# Side-chain replacements in a minibinder against YsnE

The target was the putative N-acetyltransferase YsnE from Bacteroidota.

Target sequence: MIQLIRTDSGNKDFIELVKHLDADLAEKDGDDHAFYNQFNKIDKIKFVVVAYESGKPLGCGAIKEFDPVTMEVKRMFVHHENRGKGIASKILSELENWAKELSFSKCVLETGKRQKEAIELYKKNNYQLISNYGQYIGVENSLCFEKELK

Starting binder sequence: SEEAQEERDSRFARQMERAFRGYLAWRKTGKGAEAIVRQLRDMLGRVEEQSPEVRDFFRALLQYVLKNPGFAALVARDYPEDYAAFQAVIASQ

Computed backbone of the complex, before any changes:
Amino acid sequence: MIQLIRTDSGNKDFIELVKHLDADLAEKDGDDHAFYNQFNKIDKIKFVVVAYESGKPLGCGAIKEFDPVTMEVKRMFVHHENRGKGIASKILSELENWAKELSFSKCVLETGKRQKEAIELYKKNNYQLISNYGQYIGVENSLCFEKELK
Amino acid sequence: SEEAQEERDSRFARQMERAFRGYLAWRKTGKGAEAIVRQLRDMLGRVEEQSPEVRDFFRALLQYVLKNPGFAALVARDYPEDYAAFQAVIASQ
Repeated sequence: MIQLIRTDSGNKDFIELVKHLDADLAEKDGDDHAFYNQFNKIDKIKFVVVAYESGKPLGCGAIKEFDPVTMEVKRMFVHHENRGKGIASKILSELENWAKELSFSKCVLETGKRQKEAIELYKKNNYQLISNYGQYIGVENSLCFEKELK
Repeated sequence: SEEAQEERDSRFARQMERAFRGYLAWRKTGKGAEAIVRQLRDMLGRVEEQSPEVRDFFRALLQYVLKNPGFAALVARDYPEDYAAFQAVIASQ
């Protein structure tokens, strides 16, 4: 039975899962990964979901305020051995429900063009491709998505 | 307030992460240098509003990306004013 736990970026299981996400994105050895970890110390996130099965963390995701009505989805990751079981969709749904509970009406996100699994996840969950926003404007390798929350 | 500073720091950190991801992608593909430089320039214009820890990390980000000889040469050639500004930050203690 998959349990979804609402927590924050100080959760040790989330921190460990994010290390795996960072490793998937890095081309190089531990220098790139170590540099990535510094972002977690500064960019604190209040709204994190971790998925568990029998006490074992399987994956995570987070949301952070983008503007007064919009949450940005960040840090989506599921261990490779646990993919294909709908875990990422369950995490995303819980984050979207949480955003609605906080009176937000929209979610946005960015992912890399090469992140085919992430792109398929967001399309399956009714996210629509949009023009790049914010710091992603002019970033060739980035795709941005949005979803209105009912 | 501390909460307002934390939010400014967090927004800045998100931009730094995006610039870093852009650099990793550039290292792989050779594309996207203009967007990286634009982000670094924008951040440089706002870095003094951030806490000392974030300012130190921004300097570290500049050092990290500009230690790559190919990227440094590209920035120096195509964005010489930005290059000079970035190097001035790196040289500061």

All structures and effects described here were computed predictions, not measurements.

## 1. Gln39→Asn

The Gln39→Asn mutant's predicted binding paralleled that of the starting design. In binder helix 2, Gln39 only grazed target Gln135, and the shorter amide did the same. Binder Arg14 and Arg18 lost their packing against target Lys64 and Gln135, respectively, at no evident cost. The starting design remained the incumbent, the best design so far and the parent of the next mutant.

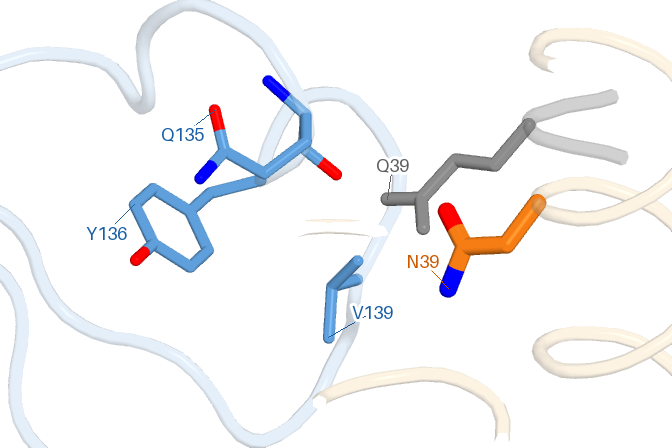
Binder Gln39→Asn near target Gln135, Tyr136 and Val139, with the old side chain in gray, the new one in orange and target residues in blue. These views use one predicted model apiece and draw its polar contacts as dashes; only those that persist from model to model count as bonds in the text.

## 2. Ala13→Phe + Phe57→Lys

For the binder carrying Ala13→Phe + Phe57→Lys, predicted association was disfavored relative to the incumbent. Binder Ala13, in helix 1, had rested against target Ile42 and Asp43, while binder Phe57, in helix 3, had covered target Phe35, Gln38, Phe39 and Ile42. The mutant could not be placed reliably on the target, so its contacts were unknown. Crowding at position 13 or a charge on a largely nonpolar patch could have been responsible. Neither replacement was kept.

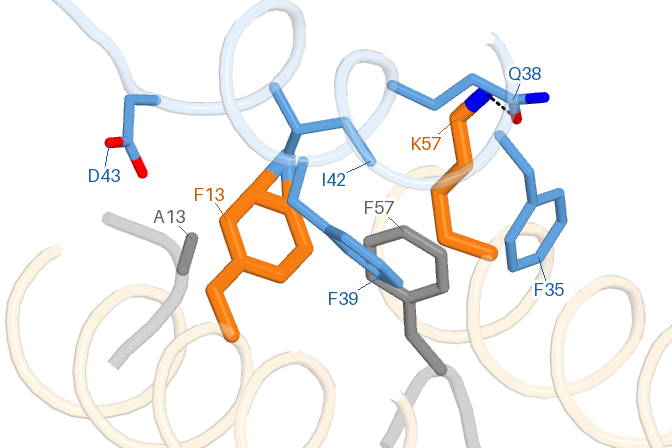
Binder Ala13→Phe + Phe57→Lys with target Phe35, Gln38, Phe39, Ile42 and Asp43.

## 3. Glu7→Arg + Arg14→Asp

The verdict on Glu7→Arg + Arg14→Asp was a large gain in predicted binding. In binder helix 1, Arg14 had paired with target Asp43 but sat close to the positive charges of target Lys64 and Lys74. Aspartate formed salt bridges with both lysines, although it lay near target Asp43 and Glu72. Binder position 7 made only glancing contact before and after, and binder Arg21 gained a salt bridge to target Glu110.

Turning repulsion from the lysines into attraction was the likeliest explanation, though neither replacement was tested alone. This mutant became the incumbent.

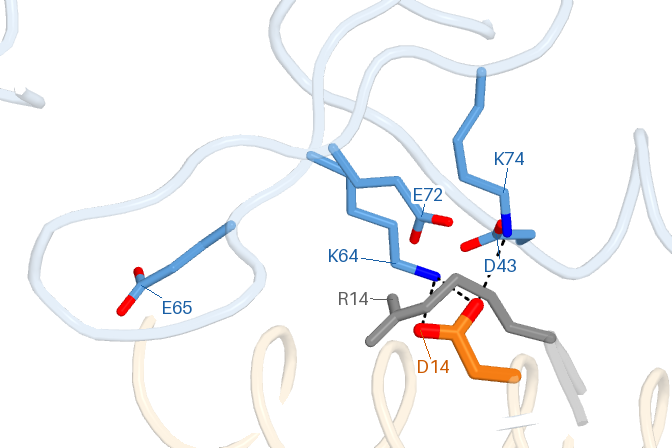
Binder Arg14→Asp among target Asp43, Lys64, Glu65, Glu72 and Lys74.

## 4. Ser10→Pro

With Ser10→Pro, the binder was predicted to bind less tightly than the incumbent. Binder Ser10 had hydrogen-bonded to target Lys64 through both backbone and side chain, and proline kept only the backbone bond. Binder Leu24 also lost contact with target Leu25. The missing hydroxyl may have mattered, as may strain in helix 1, since proline lacks the amide hydrogen used in helical bonding. Serine stayed.

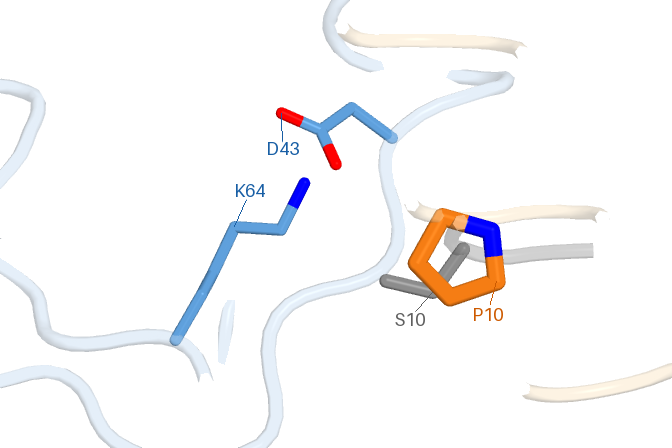
Binder Ser10→Pro beside target Asp43 and Lys64.

## 5. Arg18→Ala

Arg18→Ala was computed to stabilize binding relative to the incumbent. Alanine preserved the contact that this helix 1 position made with target Gln135. Meanwhile, binder Arg38 and Gln39 gained hydrogen bonds to the backbone of target Ile137 and Gln135, respectively. Removing a long side chain plausibly let helix 2 settle against this stretch of the target. The replacement was carried forward.

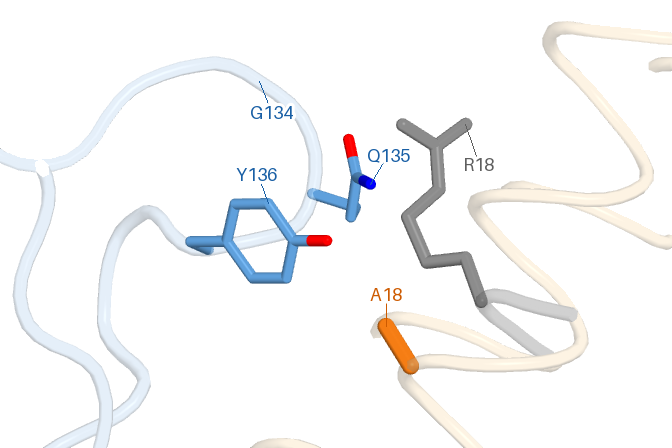
Binder Arg18→Ala facing target Gly134, Gln135 and Tyr136.

## 6. Phe20→Leu + Leu24→Met + Gln39→Ala

Phe20→Leu + Leu24→Met + Gln39→Ala left the modelled hold on the target looser than the incumbent's. From binder helix 1, Phe20 had nestled against target Phe35, Tyr36 and Phe39, whereas leucine failed to reach the last of these. Binder Met24 retained the contacts with target Leu25 and Asp32, and binder Ala39 gave up the hydrogen bond to target Gln135. Poorer coverage of the aromatic cluster was a reasonable suspect, especially as binder Met16 also left target Phe39. All three replacements were dropped.

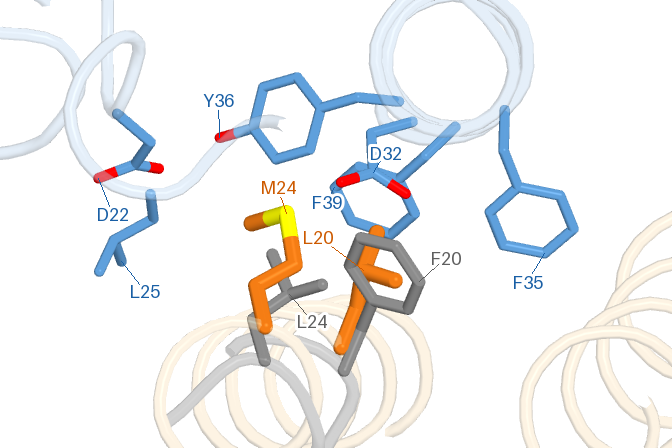
Binder Phe20→Leu + Leu24→Met with target Leu25, Asp32, Phe35, Tyr36 and Phe39.

## 7. Glu6→Asp + Phe20→Trp + Arg21→Tyr

In predicted binding, the Glu6→Asp + Phe20→Trp + Arg21→Tyr mutant underperformed the incumbent. Shortening binder Glu6 removed its salt bridge to target Lys46. Binder Trp20 kept the aromatic contacts and also reached target Asp32. Binder Tyr21 touched target Leu25 and hydrogen-bonded to target Tyr36, but could not replace arginine's salt bridge to target Glu110. The charge pairs lost from helix 1 may have outweighed the added contacts, and the incumbent stood.

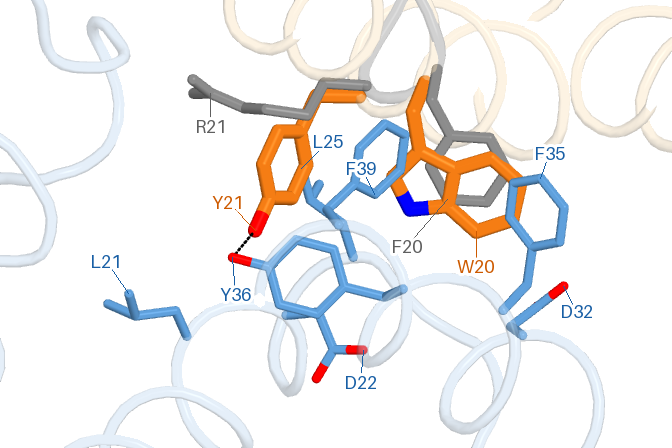
Binder Phe20→Trp + Arg21→Tyr with target Leu25, Asp32, Phe35, Tyr36 and Phe39.

## 8. Gln39→Arg

For the binder carrying Gln39→Arg, computed association was on par with the incumbent. Arginine, like glutamine, hydrogen-bonded to the backbone of target Gln135, while neighboring binder Arg38 lost its bond to target Ile137. Together with the asparagine result, this suggested that binder position 39 tolerated quite different polar side chains. Glutamine was retained.

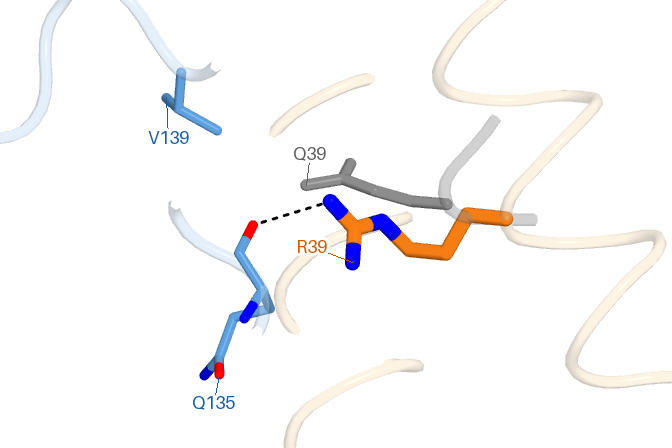
Binder Gln39→Arg near target Gln135 and Val139.

## 9. Leu61→Phe

Leu61→Phe registered a loss in predicted binding against the incumbent. Both side chains met target Phe35 from binder helix 3, but with the larger ring present, binder Ala60 no longer touched that residue. The extra bulk may have disturbed a fit that was already snug. Leucine stayed.

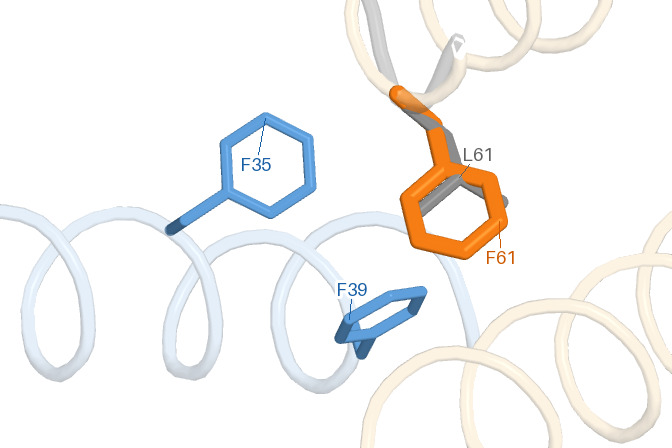
Binder Leu61→Phe beside target Phe35 and Phe39.

## 10. Phe57→Leu

With Phe57→Leu, the binder was expected to bind more tightly than the incumbent. Leucine lay against the same target residues as the ring had: Phe35, Gln38, Phe39 and Ile42. Elsewhere, binder Arg11 gained contact with target Phe66. A smaller nonpolar side chain may have fitted this helical surface more comfortably, but the local contacts did not explain the gain. This mutant became the incumbent.

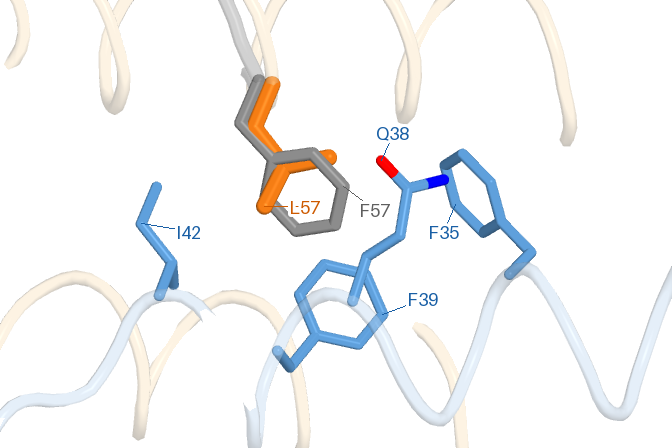
Binder Phe57→Leu against target Phe35, Gln38, Phe39 and Ile42.

## 11. Ala13→Arg + Ala18→Tyr

Ala13→Arg + Ala18→Tyr was predicted to destabilize binding relative to the incumbent. Where alanine had simply touched target Asp43, binder Arg13 added a salt bridge to it and a hydrogen bond to the backbone of target Phe39, but also approached the like charges of target Lys64 and Arg75. Binder Tyr18 extended its position's contacts to target Val139. Binder Ser10 lost hydrogen bonds, and binder Arg21 lost its pairing with target Glu110. Repulsion at position 13 or renewed bulk at position 18 could have explained the result, and neither replacement was kept.

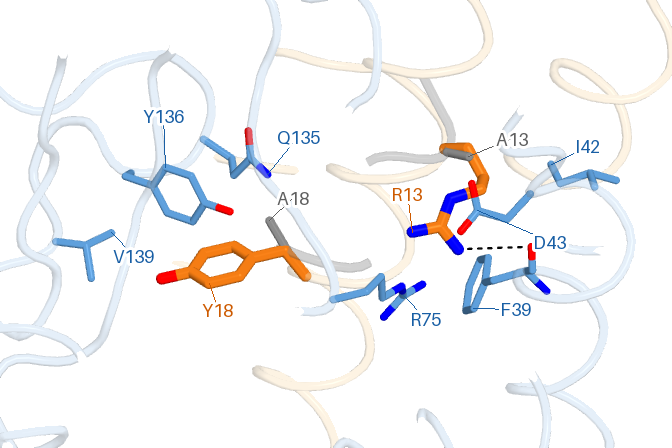
Binder Ala13→Arg + Ala18→Tyr with target Phe39, Asp43, Arg75, Gln135, Tyr136 and Val139.

## 12. Ala13→Ile + Arg27→Lys + Gln39→Ser

Ala13→Ile + Arg27→Lys + Gln39→Ser made the predicted hold tighter than the incumbent's. Binder Ile13 reached target Ile42 as well as Asp43. Binder Lys27, in helix 1, preserved the salt bridge to target Asp32, while binder Ser39 made no lasting contact. Elsewhere, binder Arg11 paired with target Glu72, and binder Leu57 left target Phe35. Added nonpolar packing at position 13 was a plausible contributor, though its effect was not isolated. All three replacements were carried forward.

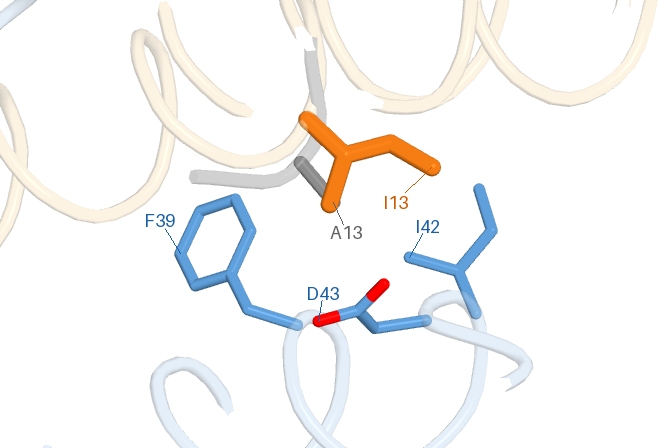
Binder Ala13→Ile beside target Phe39, Ile42 and Asp43.

## 13. Lys28→Arg + Glu53→Ala + Ala60→Asp

The Lys28→Arg + Glu53→Ala + Ala60→Asp mutant roughly matched the incumbent in computed binding. In helix 1, binder Arg28 exchanged a hydrogen bond to the backbone of target Asp24 for packing against target Arg114, still a like charge. In helix 3, binder Ala53 nearly lost touch with target Ile42, and binder Asp60 stayed against target Phe35. These positions were either tolerant or had offsetting effects. The incumbent stood.

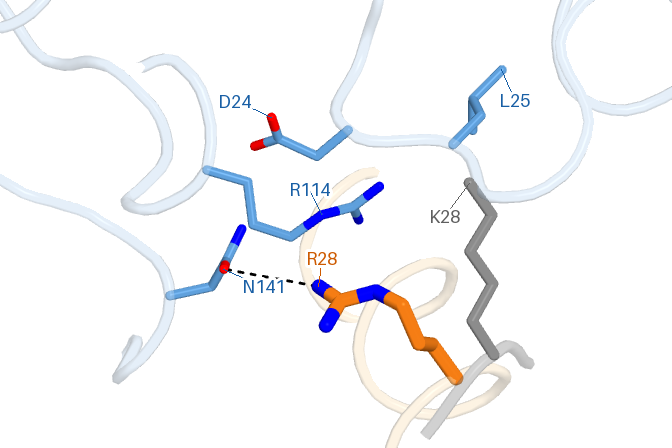
Binder Lys28→Arg near target Asp24, Leu25, Arg114 and Asn141.

## 14. Arg7→Glu + Ser10→Glu + Ile13→Val

For the binder carrying Arg7→Glu + Ser10→Glu + Ile13→Val, predicted association was strongly disfavored relative to the incumbent. Binder Arg7 had by now formed a salt bridge with target Glu65, which the charge reversal abolished. Binder Glu10 leaned on target Lys64 without serine's hydrogen bond, and binder Val13 kept target Ile42 but lost Asp43. The bridge from binder Arg11 to target Glu72 also disappeared. Several losses along one stretch of helix 1 probably added up, and the mutant was discarded.

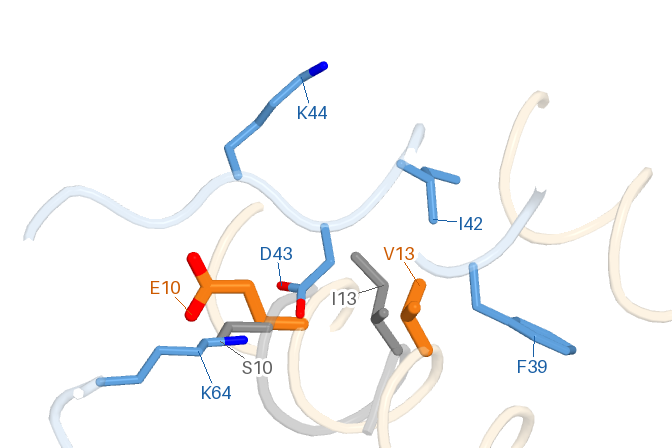
Binder Ser10→Glu + Ile13→Val with target Phe39, Ile42, Asp43, Lys44 and Lys64.

## 15. Glu53→Asp

The verdict on Glu53→Asp was neutral for predicted binding. The shorter acid still rested against target Ile42, and no other contact changed, suggesting that side-chain length mattered little here. The incumbent kept its glutamate.

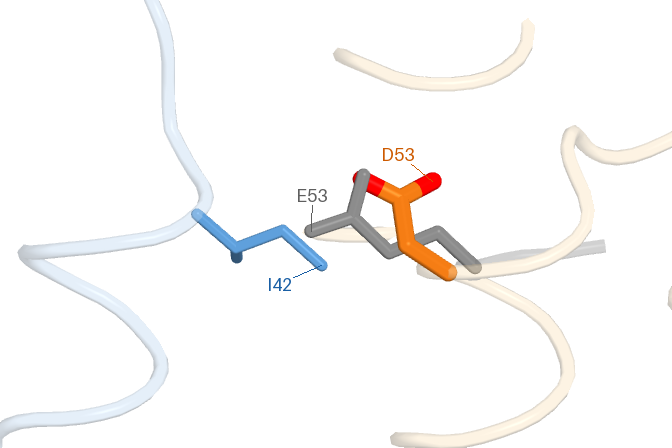
Binder Glu53→Asp next to target Ile42.

## 16. Phe20→Val + Leu61→Trp

With Phe20→Val + Leu61→Trp, the binder was modelled as binding far less tightly than the incumbent. Binder Val20, like leucine before it, fell short of target Phe39, while binder Trp61 still touched only target Phe35. Binder Glu17 and Arg21 both lost packing against target Tyr36. Too little side chain at position 20 and too much at position 61 would have fitted the earlier results. Neither replacement was kept.

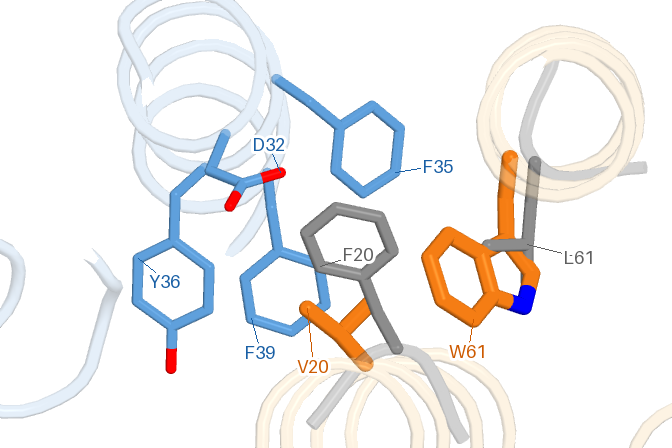
Binder Phe20→Val + Leu61→Trp with target Asp32, Phe35, Tyr36 and Phe39.

## 17. Gln15→Glu + Glu17→Lys + Arg21→Lys

Gln15→Glu + Glu17→Lys + Arg21→Lys was computed to destabilize binding greatly relative to the incumbent. In helix 1, binder position 15 stayed against target Gln135. Binder Glu17 had formed a salt bridge with target Arg75 and a hydrogen bond with target Tyr36. Lysine lost both, bonding to target Asn40 instead and placing a positive charge near that arginine. Binder Lys21, though still positive, did not pair with target Glu110. Broken charge complementarity was the likely cause, and the incumbent stood.

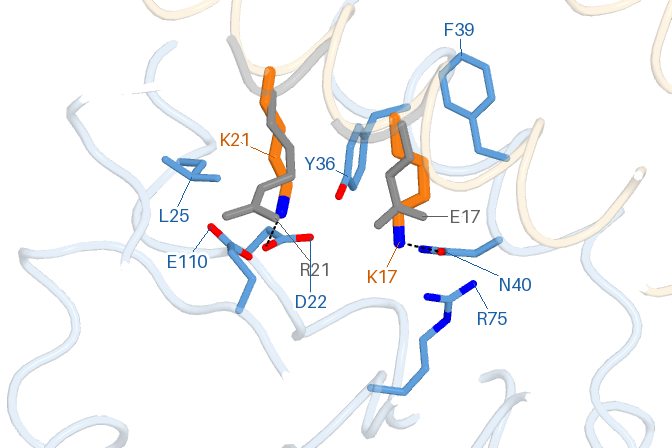
Binder Glu17→Lys + Arg21→Lys with target Leu25, Tyr36, Phe39, Asn40, Arg75 and Glu110.

## 18. Ala60→Phe

Ala60→Phe left the predicted hold about as it was in the incumbent. The ring touched target Phe35, just as alanine had. New salt bridges from binder Glu6 and Glu17 to target Lys46 and Lys74, respectively, brought no clear benefit. Binder position 60 seemed more accepting of bulk than position 61, but the replacement was not carried forward.

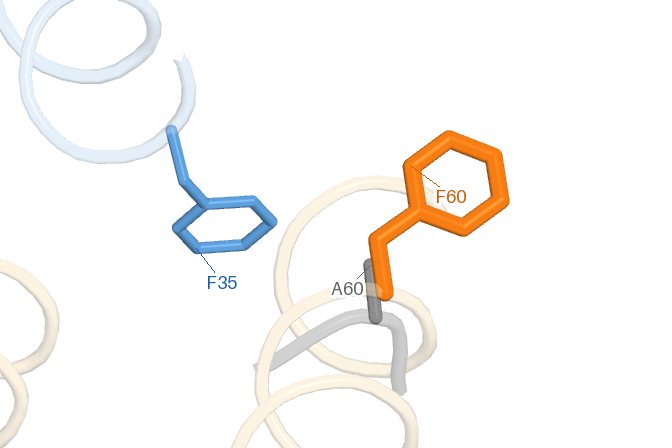
Binder Ala60→Phe beside target Phe35.

## The best design and what the predictions favored

The best design was mutant 12, whose predicted binding was far better than the start's and whose interface was modelled with confidence. It carried Glu7→Arg + Ala13→Ile + Arg14→Asp + Arg18→Ala + Arg27→Lys + Gln39→Ser + Phe57→Leu.

Final binder sequence: SEEAQERRDSRFIDQMEAAFRGYLAWKKTGKGAEAIVRSLRDMLGRVEEQSPEVRDLFRALLQYVLKNPGFAALVARDYPEDYAAFQAVIASQ

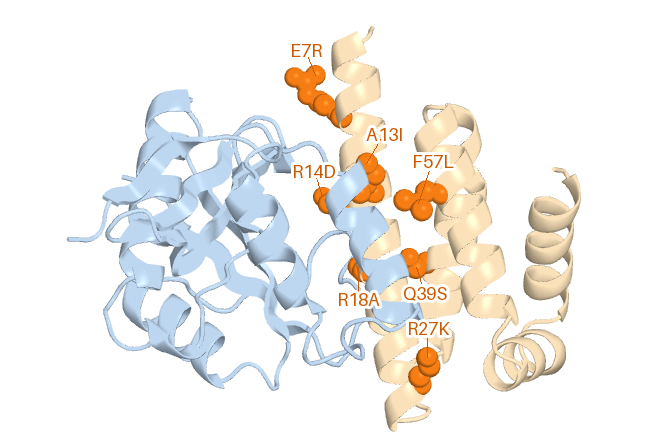
The final complex, with the target in pale blue, the binder in pale orange and side chains that differ from the start as orange spheres.

The predictions favored a helix 1 whose charges complemented the target's. Acids suited binder position 14, facing target Lys64 and Lys74, and position 17, facing target Arg75. Binder arginines 7, 11 and 21 paired with target Glu65, Glu72 and Glu110, respectively, and either arginine or lysine at binder position 27 paired with target Asp32. Serine was favored at position 10 and a small side chain at position 18.

Against the target's nonpolar helical face, from Phe35 to Ile42, the favored binder had isoleucine at 13, phenylalanine at 20 and leucines at 57 and 61, supported by its unvaried Met16 and Tyr64. Binder positions 39, 53 and 60 appeared permissive. The preferences at 7, 13, 14, 17, 20, 21 and 27 came from combined replacements and were less certain, and Arg11 was never varied.

The predictions argued against positive charge at binder positions 14 and 17, proline at 10, bulky side chains at 18, smaller aliphatic ones at 20 and aromatic rings at 61.